Ranking nanobody variants against an Amycolatopsis PABC domain

A helical surface that mixes greasy side chains with charged ones poses an awkward problem: a binder has to cover the hydrocarbon without stripping water from charges it cannot pair. Here that surface belonged to a PABC domain-containing protein from Amycolatopsis, possibly a single domain of it, and the binder was a 116-residue nanobody.

Target sequence: MRGFGGVDRPGAAVGVSSPQDEMPADLTPEQRKVWLGEALLPRVQRYQPVLAAQVSGRLLKLSADEILALLADEPSLERKIAEATAELARKHHHD

Starting nanobody: EVQLVESGGGLVQPGRSLTLSCAASGFTLSDYTNGWYRQAPGKQRELVAAIVADETIYADSVKGRFTISRDNAKNSIYLQMNSLRPEDTALYYCAAFSFIRRTDYWGQGTQVTVSS

Here is the predicted structure of the unmutated complex.
């Protein structure tokens, strides 16, 4: 049975069971974004367990190449998470 | 007990609109990545639209014409398809999946046929 990434089924894709270095090579750009979102979420949860989905969604607006760069460089990812978190917290608190 | 049930497919003329619905039971859709896939005869199944981490993603061929949405109260997702073309003809599948949980759920598909 083929998995995640649009071959047969999305949940069994080879690359989604581990970090970004196992991303399937044959994904379309759209399937790549889905894979990247699934890869981002647990990493973001480490730094922002409450707002992980919202922060990850903001990060998914970046290009696939930018997201891959963040996944490969933890300090850059942490800075982007902090930026998104601060913006969300500011918006939430001012209400 | 776990089920995804698609509905709303049919035969429509080019340029018309159609809304697909997918109701989930036995699990909560918002705990998973949700998507619509389609498969035309003789072609590979392809992603049409997905909701991942509160972000929507679309295949280039449908951007601006299709909109995915989720209604958490009804545990359902939808695909609004506007400006339909003959090349949109396919069997459309609803899917919910998580690679962290190593699970995926698929509906049986609903046929969309666009022809004059």
């Amino acid at each position: 049975m083929r998995g995640f990434g649009g071959v047969d089924r999305p949940g069994a894709a080879v690359g989604v069971s581990s970090p970004q270095d196992e991303m399937p090579a044959d994904l379309t750009p759209e399937q790549r974004k889905v894979w990247l979102g699934e890869a981002l979420l647990p990493r973001v949860q480490r730094y922002q367990p409450v707002l992980a989905a919202q922060v990850s969604g903001r990060l998914l607006k970046l290009s696939a190449d930018e997201i891959l760069a963040l996944l490969a460089d933890e300090p850059s990812l942490e800075r982007k998470i902090a930026e998104a978190t601060a913006e969300l917290a500011r918006k939430h608190h001012h209400d | 007990e776990v089920q995804l049930v698609e509905s709303g497919g049919g035969l429509v003329q080019p340029g018309r609109s159609l809304t697909l619905s997918c109701a989930a039971s036995g699990f909560t859709l918002s705990d998973y990545t949700n998507g619509w896939y389609r498969q035309a005869p003789g072609k590979q199944r392809e992603l049409v639209a997905a909701i991942v981490a509160d972000e929507t993603i679309y295949a280039d061929s449908v951007k601006g014409r299709f909109t995915i949405s989720r209604d958490n109260a009804k545990n359902s997702i939808y695909l609004q398809m506007n400006s339909l073309r003959p090349e949109d003809t396919a069997l459309y599948y609803c899917a919910a999946f998580s690679f962290i949980r190593r699970t995926d759920y698929w509906g049986q598909g609903t046929q969309v046929t666009v022809s004059s």

Every structure and binding effect below was computed, and none was measured. Each variant was compared with the best design up to that point, called the working design.

With tyrosine in place of Ala53 in CDR2, the predicted association seemed to hold. Alanine had rested on target Ser56 and shared a backbone hydrogen bond with Gly57. In a shifted pose, tyrosine bonded instead to the backbone of target Gly37 and also touched that chain's Leu41, Ala53, Ser56 and Gly57. The wider footprint brought no net benefit, so alanine stayed.

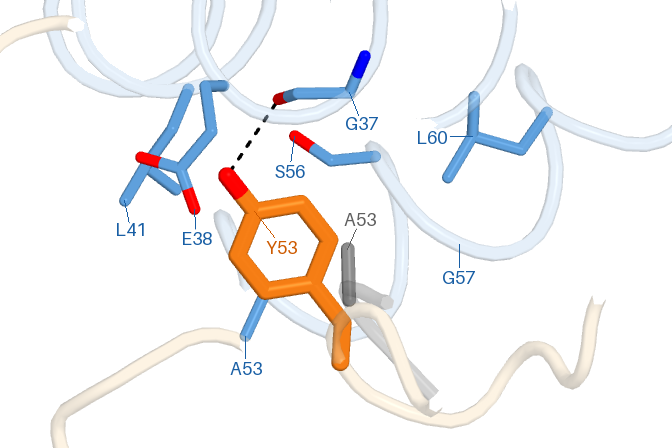
Tyrosine (orange) in place of binder Ala53 (gray), with target residues in blue, including Gly37, Leu41, Ser56 and Gly57. Dashes in these pictures mark polar contacts in a single prediction; only those that persist from model to model count as bonds in the text.

The next variant put alanine in place of Glu55 in CDR2, and predicted affinity increased. Glutamate had leaned on target Leu60 and formed a salt bridge with Lys61. Alanine gave up the bridge and settled against target Gly57 and Leu60, while the pose moved and binder Asp54 reached target Gln54. A glycine leaves the helix backbone exposed, so a close approach by a small side chain may have been worth more than the ion pair. Ala55 was carried forward.

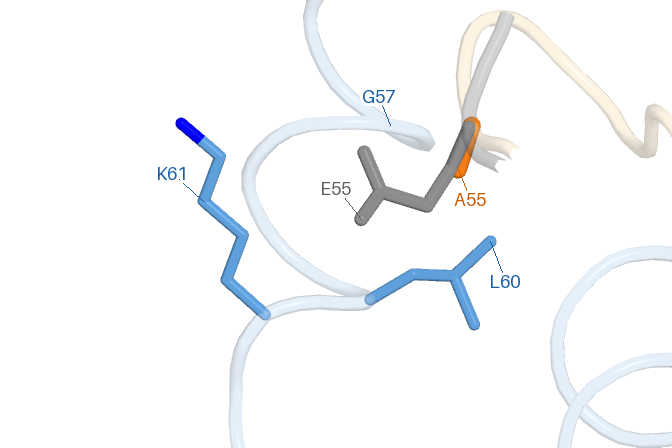
Alanine in place of Glu55, beside target Gly57, Leu60 and Lys61.

What arginine in place of Ala59 in CDR2 produced was tighter predicted binding. Alanine had only grazed target Glu30, whereas arginine formed a salt bridge with it. The binder's Asp60 also ceased to sit close to that glutamate, so the gain plausibly combined a new attraction with relief from repulsion. Arg59 joined the working design.

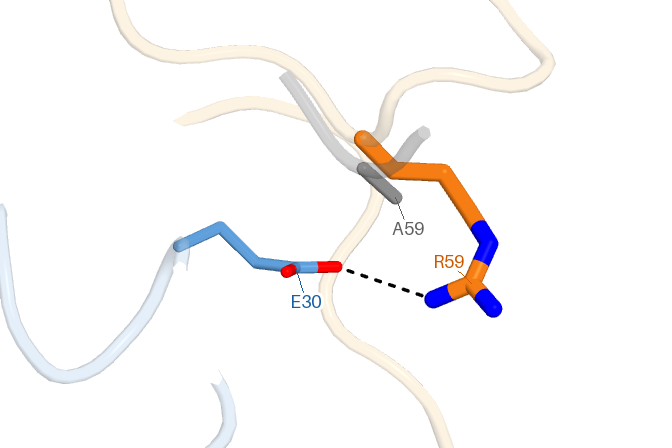
Arginine in place of Ala59, with target Glu30.

With methionine in place of the binder's Ala53, the modelled association deteriorated sharply. Contact with target Ser56 gave way to contact with target Leu41 and Ala53, and binder Asp54 lost its hold on the latter. The longer chain may have disturbed how the loop sat, although size alone cannot be the reason, since tyrosine had been tolerated in the starting design.

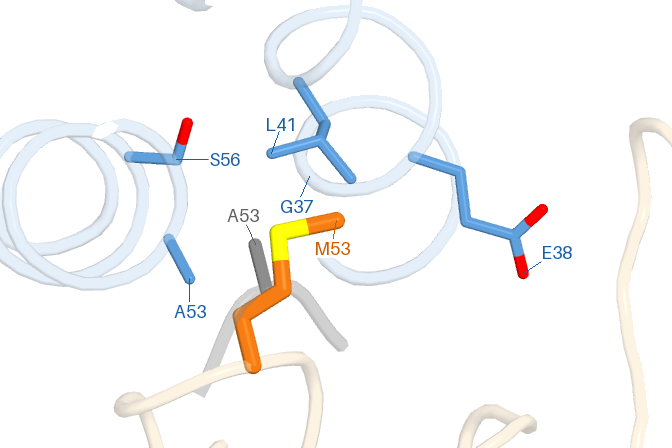
Methionine in place of binder Ala53, near target Leu41, Ala53 and Ser56.

Tryptophan in place of the same Ala53 decreased predicted affinity relative to the working design. It kept the contact with target Ser56, added target Leu41 and Ala53, and hydrogen-bonded to the Gly37 backbone. As the pose shifted, binder Val52 left target Glu38 for Leu60. Rearrangement may have offset the added contacts, but they do not explain why methionine fared worse than either ring. Alanine again remained.

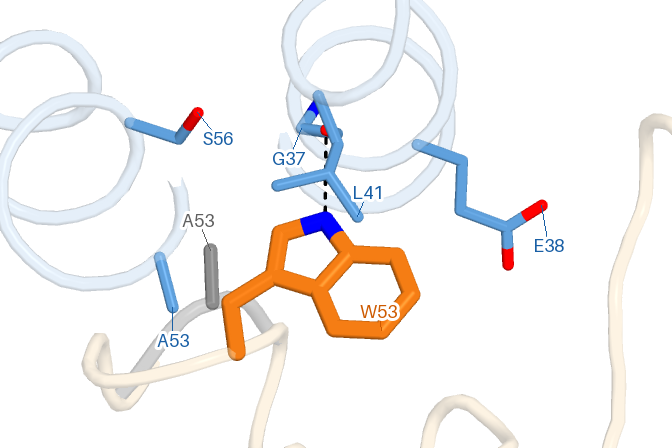
Tryptophan in place of binder Ala53 near target Gly37, Leu41 and Ser56, with the old binder laid onto the new pose.

Tryptophan in place of Val52 in CDR2 produced far weaker predicted binding. Valine had fitted against target Val34, Gly37 and Glu38, and the variant could not be placed on the target with confidence. A compact side chain suits the shallow hollow over a helical glycine, and the indole was probably too large for it.

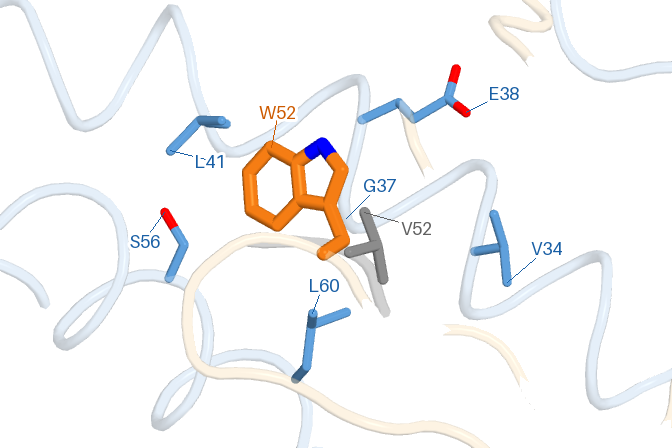
Tryptophan in place of Val52, laid onto the earlier pose, with target Val34, Gly37, Glu38 and Leu41.

With methionine in place of Ile57 in CDR2, the computed association fell away badly. Isoleucine had lain across target Glu30, Lys33 and Val34, while methionine yielded no reliable pose. Both are hydrophobic and similar in size, which suggests that the stiffer, branched shape of isoleucine mattered.

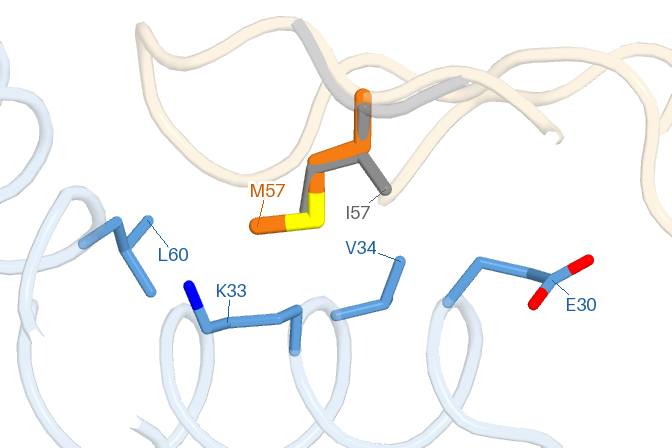
Methionine in place of Ile57, laid onto the earlier pose, with target Glu30, Lys33, Val34 and Leu60.

A variant with threonine in place of Ser98 in CDR3 had lower predicted affinity than the working design. Serine had hydrogen-bonded to target Glu38, which threonine only brushed. In the altered pose, binder Phe99 lost its contact with target Trp35 and its backbone bond to Glu38, and binder Ile100 moved off Glu38 toward target Leu27, Gln31 and Val34. One extra methyl group apparently unsettled the neighbouring stretch of loop, and serine was retained.

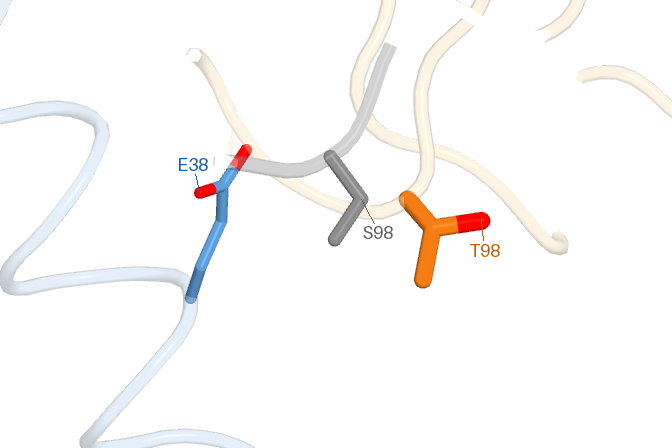
Threonine in place of Ser98, with target Glu38.

What serine in place of Ile100 in CDR3 gave was much weaker modelled binding. Isoleucine had covered target Trp35, Glu38 and Ala39 and bonded to Glu38 through its backbone. Serine hardly reached Glu38, and with the change in pose, binder Val52 and Ala55 came away from target Glu38 and Leu60, respectively. The hydrophobic side chain probably served as an anchor that also helped to seat CDR2.

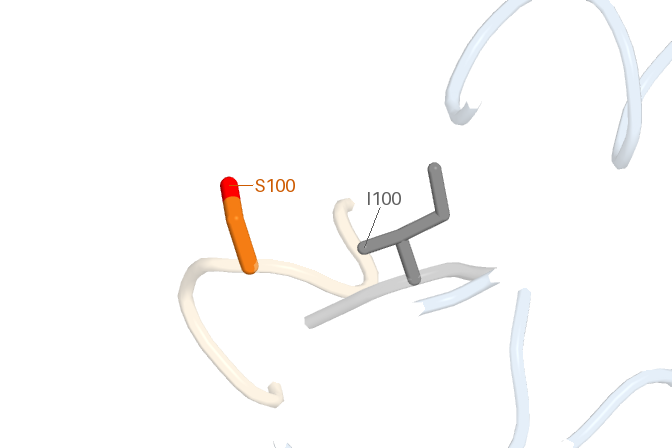
Serine in place of Ile100, with the old binder laid onto the new pose.

With arginine in place of the binder's Val52, the predicted association deteriorated severely. No trustworthy pose emerged to compare with valine's fit on target Val34, Gly37 and Glu38. A nearby glutamate might seem to invite a positive charge, but this result and the tryptophan one both pointed to a shortage of room.

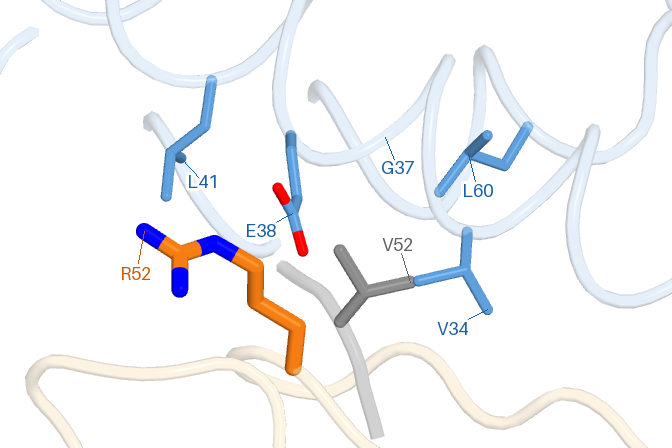
Arginine in place of Val52, laid onto the earlier pose, with target Val34, Gly37 and Glu38.

Another variant put arginine in place of Thr33 in CDR1, and computed affinity dropped far below that of the working design. Threonine had touched target Val34 and hydrogen-bonded to Glu38, a double role suited to a short side chain bearing both a methyl and a hydroxyl. The arginine complex was too uncertain to interpret, though the long side chain presumably could not do either job in that space.

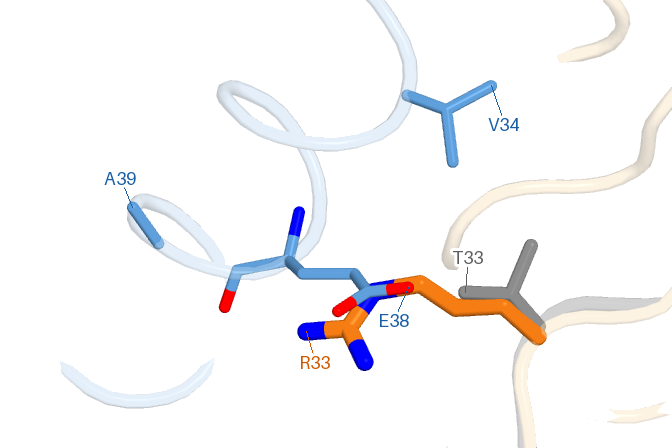
Arginine in place of Thr33, laid onto the earlier pose, with target Val34, Glu38 and Ala39.

Leucine in place of Phe99 in CDR3 produced tighter predicted binding. Like phenylalanine, it lay against target Gln31, Val34 and Trp35 and made a backbone hydrogen bond to Glu38. The pose shifted, and the ring's packing against Glu38 disappeared. The contacts offer no clear reason for the gain, though a smaller aliphatic group may have fitted this patch more comfortably. Leu99 was carried forward.

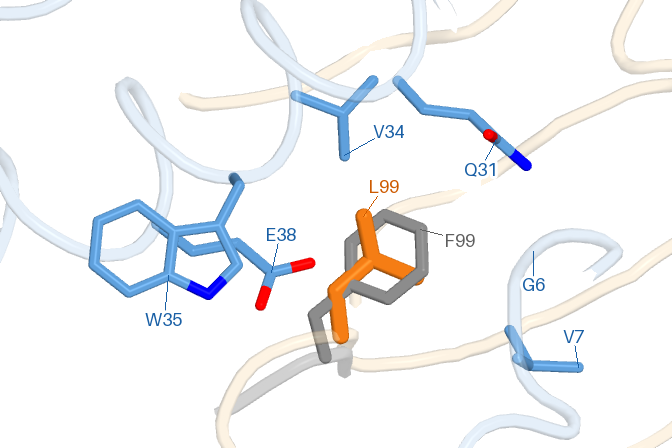
Leucine in place of Phe99 near target Gln31, Val34, Trp35 and Glu38, with the old binder laid onto the new pose.

With alanine in place of Asp104 in CDR3, the modelled association seemed about the same. The aspartate had paired with target Arg9 in the starting design but had no consistent partner by this stage. Alanine skimmed target Met1 and Gly6 in a shifted pose, and binder Trp106 met Met1. These peripheral contacts apparently counted for little, and Asp104 stayed.

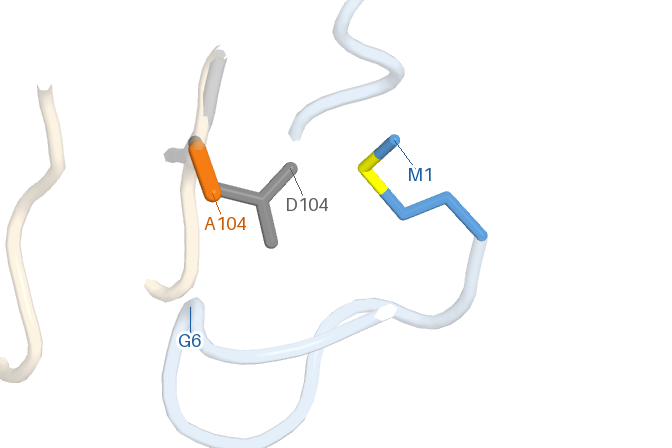
Alanine in place of Asp104 near target Met1 and Gly6, with the old binder laid onto the new pose.

Tyrosine in place of the binder's Ala55 lowered predicted affinity. It kept alanine's contacts with target Gly57 and Leu60 and added Lys61, but the pose moved. Binder Arg59 lost its salt bridge to target Glu30, and binder Asp60 again approached that like charge. The binder's Leu47 and Val52 also parted from target Gln31 and Glu38, respectively. As with glutamate here, a larger side chain seemed to hinder proper seating, so alanine was kept.

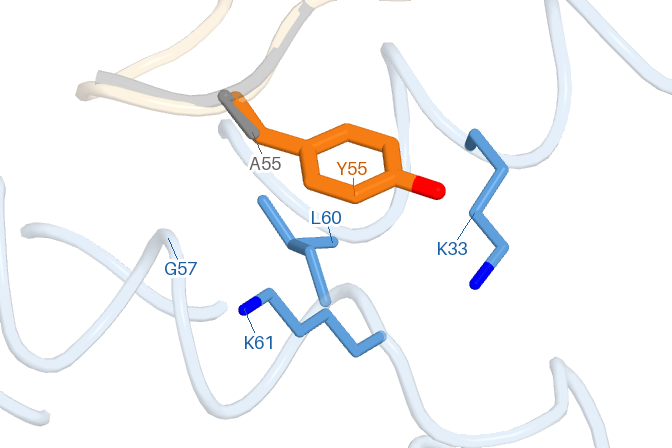
Tyrosine in place of Ala55, with target Lys33, Gly57, Leu60 and Lys61.

What serine in place of Arg102 in CDR3 produced was essentially unaltered predicted binding. Neither side chain made a lasting contact with the target, which probably explains why removing the charge mattered so little. The working design kept its arginine.

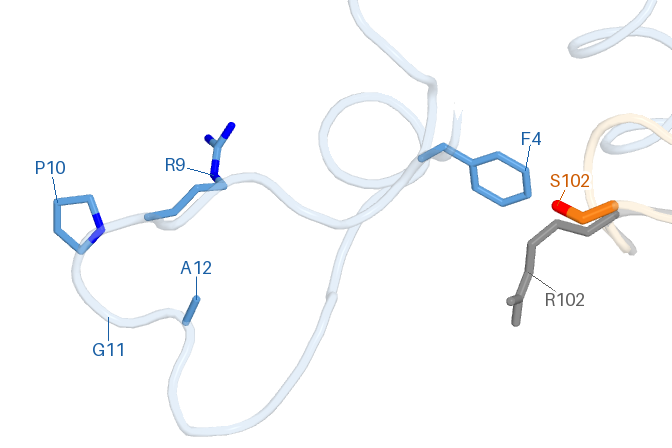
Serine in place of Arg102, with target Phe4, Arg9 and Pro10 among the residues drawn.

With tyrosine in place of the binder's Leu99, the predicted association seemed to deteriorate. Tyrosine preserved the contacts with target Val34 and Trp35 and the backbone bond to Glu38, but exchanged Gln31 for packing on Ala13 and Glu38. The binder shifted, bringing its Tyr37, Phe97 and Trp106 onto target Pro10. Both aromatic residues tried here thus ranked below leucine, consistent with a patch better suited to a compact aliphatic group.

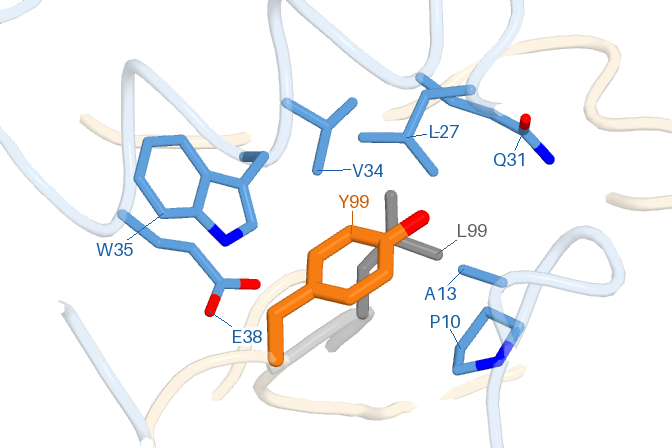
Tyrosine in place of Leu99, near target Pro10, Ala13, Gln31, Val34, Trp35 and Glu38.

The best design overall carried alanine in place of Glu55, arginine in place of Ala59 and leucine in place of Phe99. It was predicted to bind far better than the start, with moderate confidence in the modelled interface.

Final nanobody: EVQLVESGGGLVQPGRSLTLSCAASGFTLSDYTNGWYRQAPGKQRELVAAIVADATIYRDSVKGRFTISRDNAKNSIYLQMNSLRPEDTALYYCAAFSLIRRTDYWGQGTQVTVSS

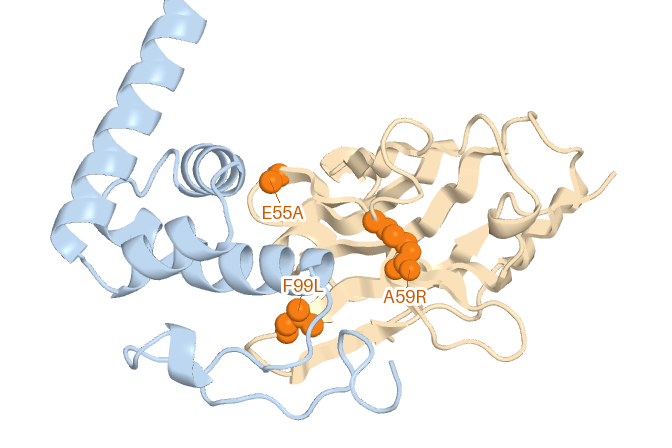
The final complex, with the target in pale blue, the binder in pale orange and the side chains of Ala55, Arg59 and Leu99 as orange spheres.

Taken together, the predictions favored branched hydrophobic side chains along the target helix from Glu30 to Ala39, supplied by the binder's Val52, Ile57, Leu99 and Ile100. Binder Leu47 and Phe97 added contacts there but were never varied. Target Glu38 was best served by short hydroxyl side chains at binder positions 33 and 98, along with the CDR3 backbone, and target Glu30 by arginine at 59. Against the helix bearing target Gly57, alanine was preferred at binder position 55, and nothing tried surpassed it at 53.

The models argued against bulk at binder positions 33, 52 and 55, methionine at 53 or 57, tryptophan at 53, branching at 98, aromatic rings at 99 and a small polar residue at 100. Extra contacts with the target's N-terminal stretch brought no predicted advantage, and the favored designs kept CDR2 and CDR3 close to the helices with target Glu30 and Glu38 both paired.